# Designing a nanobody against a dinitrogenase iron-molybdenum cofactor biosynthesis domain-containing protein

The site on this bacterial target mixes hydrophobic methionines and aromatic rings with charged aspartates and exposed loop backbone. A binder has to cover the greasy parts without leaving buried polar groups short of partners. All structures and outcomes here come from computation, and none was measured in the laboratory.

Target sequence: MNKTTIAIPAATTEGLAGPRSDHFGHCPAFVLVEVENKAVTRVTSVVNVAHEAGGCMKPVGILADHKVDVLVVAGIGRGPFQRLMEHGIAVYYADSGQFPDIRSAVEGFIADRLPMFSTGQLCTTGGGACHH

Starting nanobody (VHH): QVQLQESGGGSVQAGGSLTLSCAASGYTQSIFMMGWFRQAPGKENEGVAAILMQTGVATYADSVKGRFTISRDNAKDTVYLRMNSLKPEDTAIYYCASSRPAKFEPGYYNYWGQGTQVTVSS

In silico complex, binder last:
Amino acid sequence: MNKTTIAIPAATTEGLAGPRSDHFGHCPAFVLVEVENKAVTRVTSVVNVAHEAGGCMKPVGILADHKVDVLVVAGIGRGPFQRLMEHGIAVYYADSGQFPDIRSAVEGFIADRLPMFSTGQLCTTGGGACHH
Amino acid sequence: QVQLQESGGGSVQAGGSLTLSCAASGYTQSIFMMGWFRQAPGKENEGVAAILMQTGVATYADSVKGRFTISRDNAKDTVYLRMNSLKPEDTAIYYCASSRPAKFEPGYYNYWGQGTQVTVSS
Repeated sequence: MNKTTIAIPAATTEGLAGPRSDHFGHCPAFVLVEVENKAVTRVTSVVNVAHEAGGCMKPVGILADHKVDVLVVAGIGRGPFQRLMEHGIAVYYADSGQFPDIRSAVEGFIADRLPMFSTGQLCTTGGGACHH
Repeated sequence: QVQLQESGGGSVQAGGSLTLSCAASGYTQSIFMMGWFRQAPGKENEGVAAILMQTGVATYADSVKGRFTISRDNAKDTVYLRMNSLKPEDTAIYYCASSRPAKFEPGYYNYWGQGTQVTVSS
């Protein structure tokens, strides 16, 4: 009932201990973390099949199909960002230096230390991953 | 930490109108959705209206559709609830709340105001 499903682009399927990927559309996988009452209750991984197919918009569909509520990224393009917002998926920013693995990013979100990703951050991107 | 402060409550005759305001302060960069909830005496807390702060997309309880309108002013980190055609059944304490997922159920809201009384007399 009060479950929040958080997606984090991941370089591996190692779960909480694994490294993040800086790229939303081209990451090998997403780690999905379910949080209830500020505690992690489940961790799963979803392979990003769109990464292998080359489409950068297909990950939005993957997250929507898994009923993701929140995405935590280091960077994302304007198109996917707008599509996620249309699905009601909140996009939060976590710097990869400050939050190098899935666990640290999840803990940052739970502690309410992450800002929402904003359109101003998109405008500073040269067409790759956003870094602020 | 986010602080929420409601204002604009009061007493009005049935058929009248009120506008509630809720100003957010503190770490407002984390807020995705803001909403209004109400609790009448002896009843459970229920969702009234909610709005996505970045897009303006709104959701309403069936009991208030067509009578109430939620809006936002992002420059002020403020949401408004315009309540028209008020009925005695709308009498309640109205609470402002904020959420990071886009959910309408009160259990998803992590910050709450102290509430403002709305009384509608027949």

Residues are numbered sequentially along each chain, not by an antibody scheme. Every substitution is in the binder.

## 1. Pro101→Ile

Pro101, in CDR3, only grazes target Thr4 and Asp69. What does a branched isoleucine do here?

Prediction: The design is predicted to bind more tightly and becomes the running best. Ile101 rests against both target residues, probably filling space that proline leaves open. Backbone hydrogen bonds also form from binder Arg100 to target Tyr92 and binder Gly107 to target Asn2, although binder Tyr27 loses contacts.

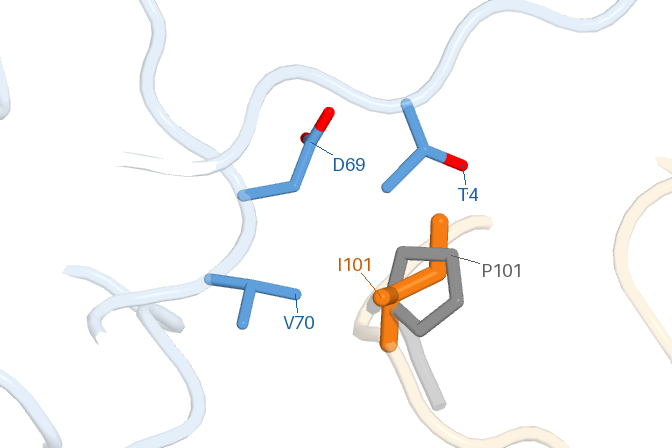
Pro101→Ile, with the old side chain gray, the new one orange, and target Thr4, Asp69 and Val70 blue. In every panel, a dashed line is a polar contact in that particular model; the discussion ignores those that don't recur across predictions.

## 2. Asn110→Lys

Asn110, in CDR3, has no lasting contact with the target. Does a positive charge change anything?

Prediction: Modelled binding is about the same, so Asn110 stays. The lysine forms a salt bridge with target Asp112 but also approaches target Lys38, and the attraction and repulsion may cancel.

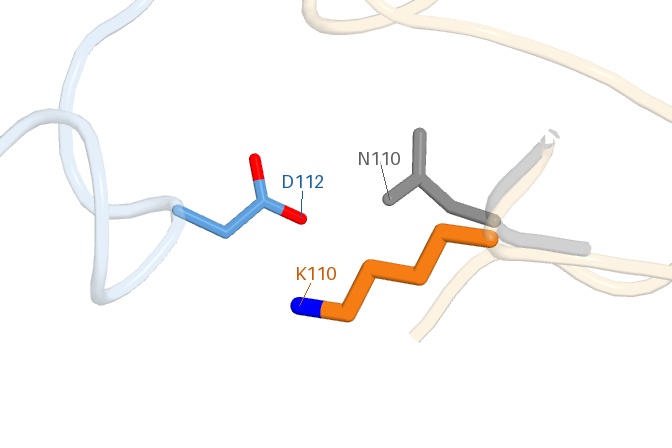
Asn110→Lys beside target Asp112.

## 3. Arg100→Val

Arg100, in CDR3, lies against target Phe109 and Asp112, hydrogen-bonding to the backbone of the first and forming a salt bridge with the second. How does a small hydrophobic residue compare?

Prediction: This variant is expected to bind more weakly, and Arg100 remains. Valine keeps the backbone bond to target Tyr92 and touches Tyr92 and Phe109, but losing arginine's side-chain hydrogen bond and salt bridge is the likely cost.

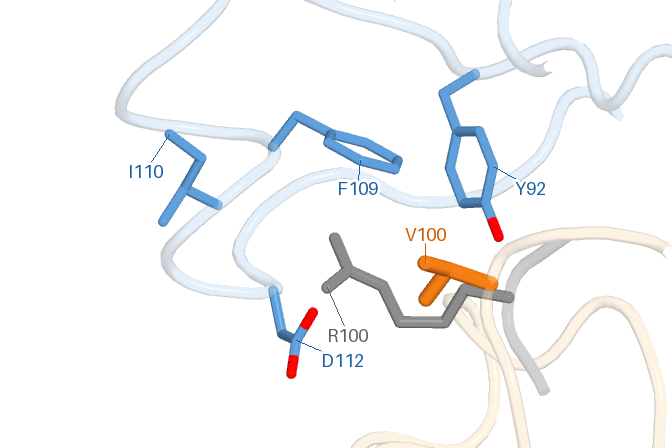
Arg100→Val with target Tyr92, Phe109 and Asp112.

## 4. Phe32→Asn

Phe32, in CDR1, spreads across target Met85, Gly88, Ile89, Ala90 and Met116. What follows when a small amide replaces the ring?

Prediction: The nanobody is predicted to bind more tightly, so Asn32 joins Ile101 in the running best. Asn32 touches only target Met116, while binder Tyr27 regains its hold on target Arg113 and Leu114. A smaller residue may let CDR1 settle better, though contacts are also lost elsewhere and the explanation is uncertain.

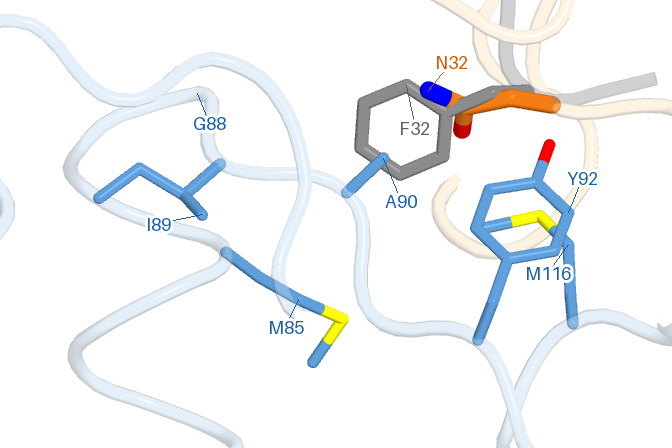
Phe32→Asn among target Met85, Gly88, Ile89, Ala90 and Met116.

## 5. Tyr108→Asn

Tyr108, in CDR3, leans on target Asn2. How does exchanging this ring for an amide turn out?

Prediction: Weaker binding is predicted, and the tyrosine is kept. Asn108 hardly reaches target Asn2, and binder Tyr111 stops packing against target Asp112. Asparagine is probably too short for this gap.

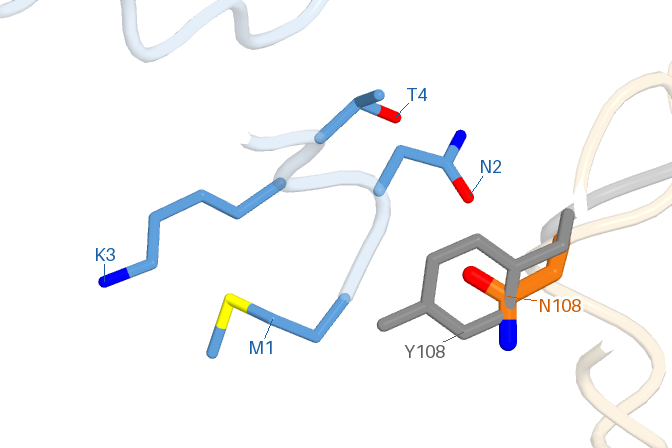
Tyr108→Asn near target Met1, Asn2, Lys3 and Thr4.

## 6. Gln29→Pro

Gln29, in CDR1, contacts target Pro115 and shares a backbone-to-backbone hydrogen bond with target Met116. What is the effect of a rigid proline?

Prediction: With proline, the design is predicted to bind more weakly, so Gln29 stays. Both contacts survive, but binder Tyr27 loses its hydrogen bond to target Arg113. Proline may constrain the loop unfavorably, or glutamine may contribute something the contacts do not reveal.

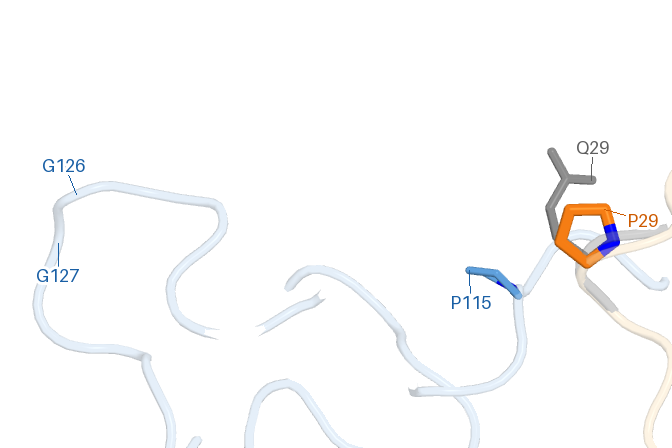
Gln29→Pro with target Pro115, Gly126 and Gly127.

## 7. Arg100→Phe

Arg100 now packs against target Tyr92, Phe109 and Asp112, alongside its hydrogen bonds and salt bridge. What happens with a large aromatic side chain?

Prediction: The variant is predicted to bind far more weakly and is set aside. Phenylalanine keeps the packing and the backbone bond to target Tyr92 but, like valine, loses the Asp112 salt bridge and the bond to Phe109. Bulk apparently cannot replace arginine's polar chemistry.

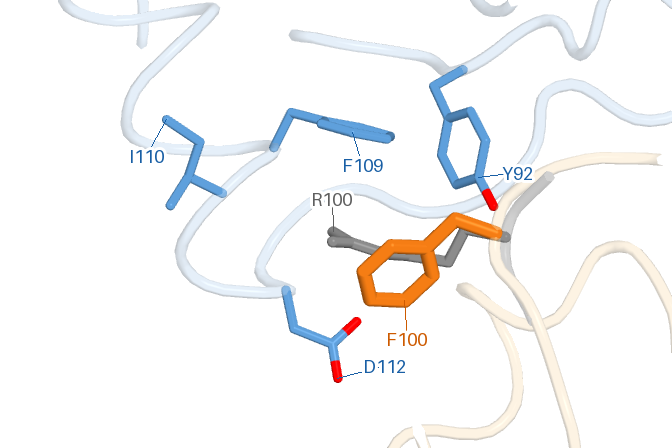
Arg100→Phe with target Tyr92, Phe109 and Asp112.

## 8. Val57→Ala

Val57, in CDR2, makes no persistent target contact. Does trimming it matter?

Prediction: Computed binding is essentially unchanged, and the running best stands. Alanine also stays clear of the target, which probably explains the indifference, even though binder Gly107 gains a backbone bond to target Asn2.

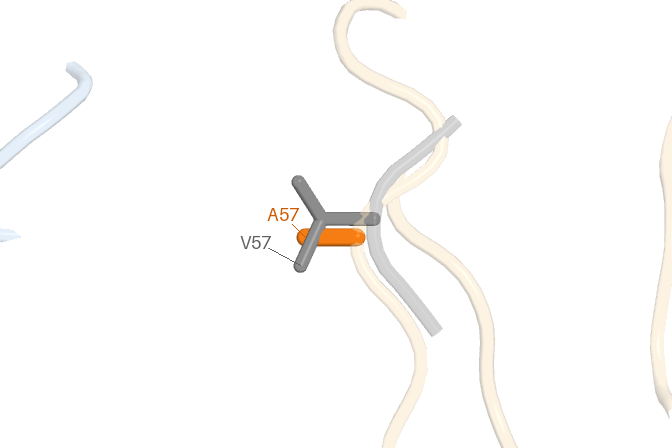
Val57→Ala, with no target residue near enough to draw.

## 9. Ile31→Arg

Ile31, in CDR1, just brushes target Tyr92 and Met116. How does a long, charged side chain fare?

Prediction: Much weaker binding is expected, so Ile31 is retained. Arginine only skims target Met116, while binder Tyr27 lets go of target Arg113 and binder Arg100 loses its packing against target Tyr92. Isoleucine may help position the neighboring binder residues.

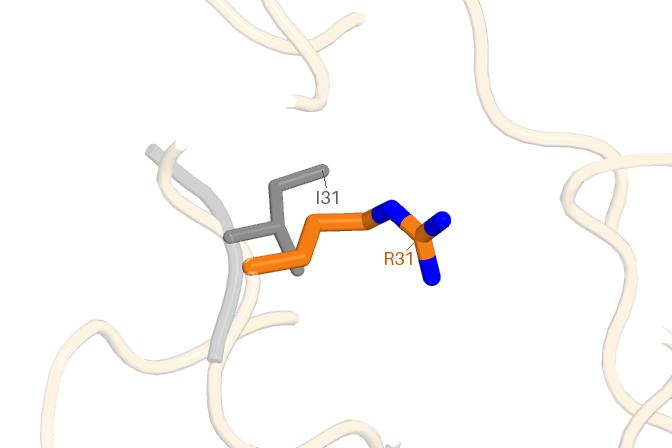
Ile31→Arg, with no target residue close enough to show.

## 10. Gln29→His

Gln29 meets target Pro115 and the backbone of Met116. What does histidine's polar ring do in its place?

Prediction: The design is predicted to bind more weakly, and glutamine is kept. Histidine makes the same contacts and nothing shifts elsewhere, so the contacts do not explain the result.

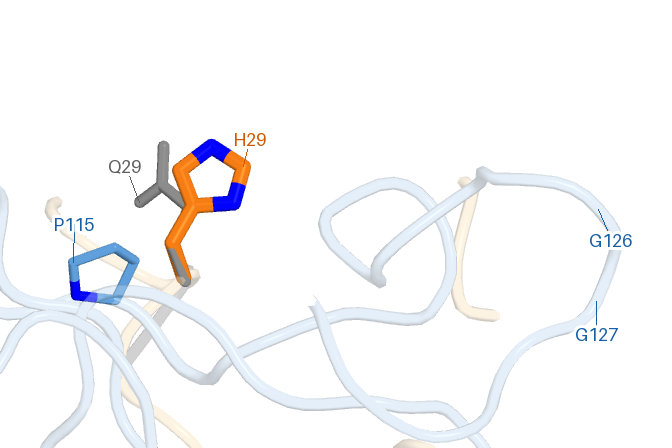
Gln29→His with target Pro115, Gly126 and Gly127.

## 11. Ser30→Arg

Ser30, in CDR1, hydrogen-bonds to target Asp112 and, through its backbone, to target Tyr92. What comes of placing arginine beside that aspartate?

Prediction: Modelled binding weakens, leaving Ser30 in place. Arg30 keeps the bond to target Tyr92 and engages Asp112 through a salt bridge, packing and a bond to its backbone. However, binder Tyr27 loses target Arg113 and Leu114, suggesting that crowding outweighs the new charge pair.

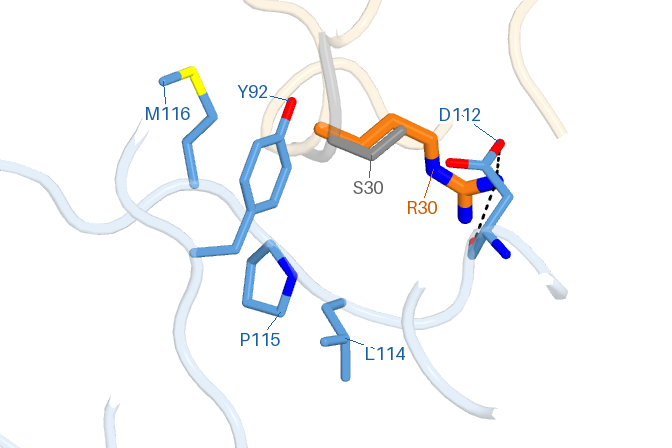
Ser30→Arg among target Tyr92, Asp112 and Leu114.

## 12. Gln54→Arg

Gln54, in CDR2, rests on target Met116 and hydrogen-bonds to the backbone of target Phe117. How is a positive charge received here?

Prediction: The arginine variant is predicted to bind more weakly and is not carried forward. Both contacts persist, so they offer no explanation. One possibility is the cost of drawing a charge out of water beside a hydrophobic patch.

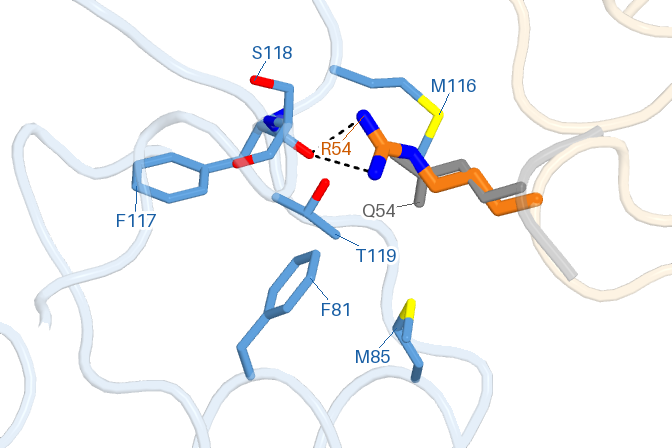
Gln54→Arg near target Phe81, Met85, Met116 and Phe117.

## 13. Gln54→Glu

Glutamate has nearly the shape of Gln54, which contacts target Met116 and Phe117. What does a negative charge bring?

Prediction: Binding is computed to be weaker, and Gln54 remains. Glu54 gives up both contacts and touches target Met85 instead. Its carboxylate cannot donate a hydrogen bond, and the results for both charges suggest a preference for a neutral amide.

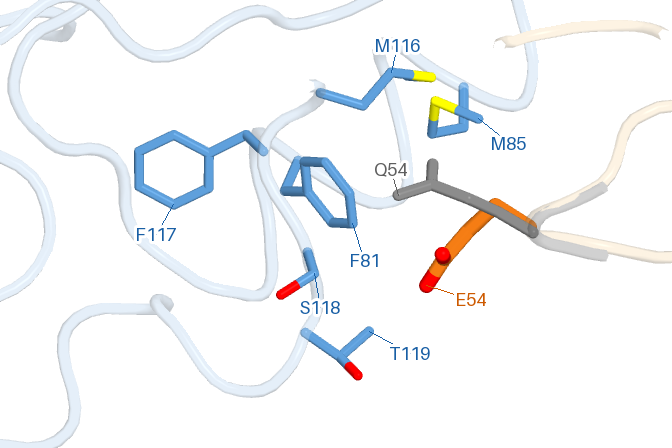
Gln54→Glu near target Phe81, Met85, Met116 and Phe117.

## 14. Thr55→Leu

Thr55, in CDR2, makes only glancing contact with target Met85. What does a longer hydrophobic side chain change?

Prediction: The design is predicted to bind about as tightly as the running best, which keeps Thr55. Leucine does settle against target Met85, but extra packing there appears to add little.

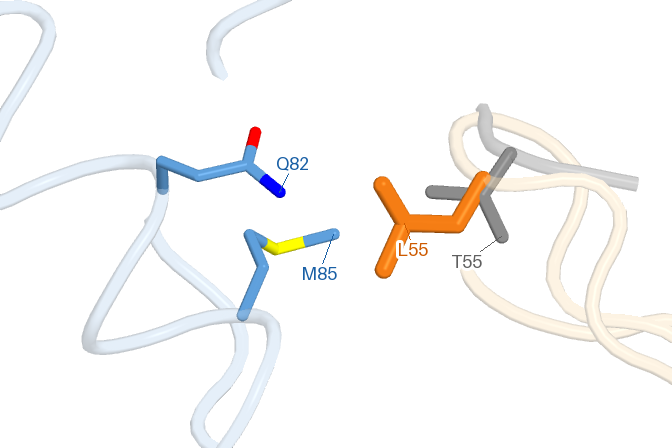
Thr55→Leu beside target Gln82 and Met85.

## 15. Tyr27→Lys

Tyr27, in CDR1, covers target Asp112, Arg113 and Leu114 and hydrogen-bonds to the Arg113 backbone. How does lysine compare on this loop?

Prediction: This substitution is expected to weaken binding, so Tyr27 stays. Lysine scarcely reaches target Asp112 and forms no salt bridge. The loss of tyrosine's broad packing and hydrogen bond is the probable cause.

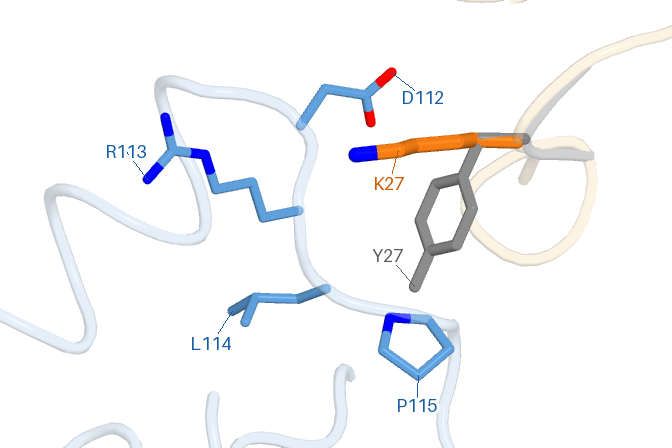
Tyr27→Lys with target Asp112, Arg113, Leu114 and Pro115.

## What this target wants from a binder

The best design overall carries Pro101→Ile and Phe32→Asn. It is predicted to bind far more tightly than the starting nanobody, with moderate confidence in the modelled interface.

Final sequence: QVQLQESGGGSVQAGGSLTLSCAASGYTQSINMMGWFRQAPGKENEGVAAILMQTGVATYADSVKGRFTISRDNAKDTVYLRMNSLKPEDTAIYYCASSRIAKFEPGYYNYWGQGTQVTVSS

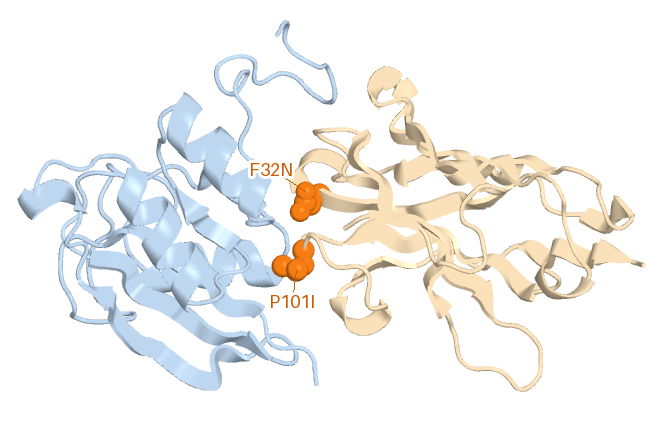
The final complex, with the target pale blue, the binder pale orange, and the substituted Asn32 and Ile101 side chains as orange spheres.

The predictions favor an interface built around the target's stretch from Phe109 to Phe117, together with Tyr92. Binder Arg100 supplies a salt bridge and hydrogen bonds, a small Ser30 and Tyr111 also bond to target Asp112, and binder Tyr27 lays its ring along the loop. Glutamine is preferred over the alternatives tried at binder positions 29 and 54.

Around that center, the predictions favor a small amide at binder position 32, isoleucine at 31 and 101, and tyrosine's reach at 108. Binder Lys103 pairs with target Asp69, though no trial tests it.

They disfavor hydrophobic replacements for binder Arg100, positive charges at positions 27, 30 and 31, and either charge at 54. A new salt bridge or added hydrophobic contact does not by itself tighten predicted binding, so each should be weighed against what neighboring residues give up.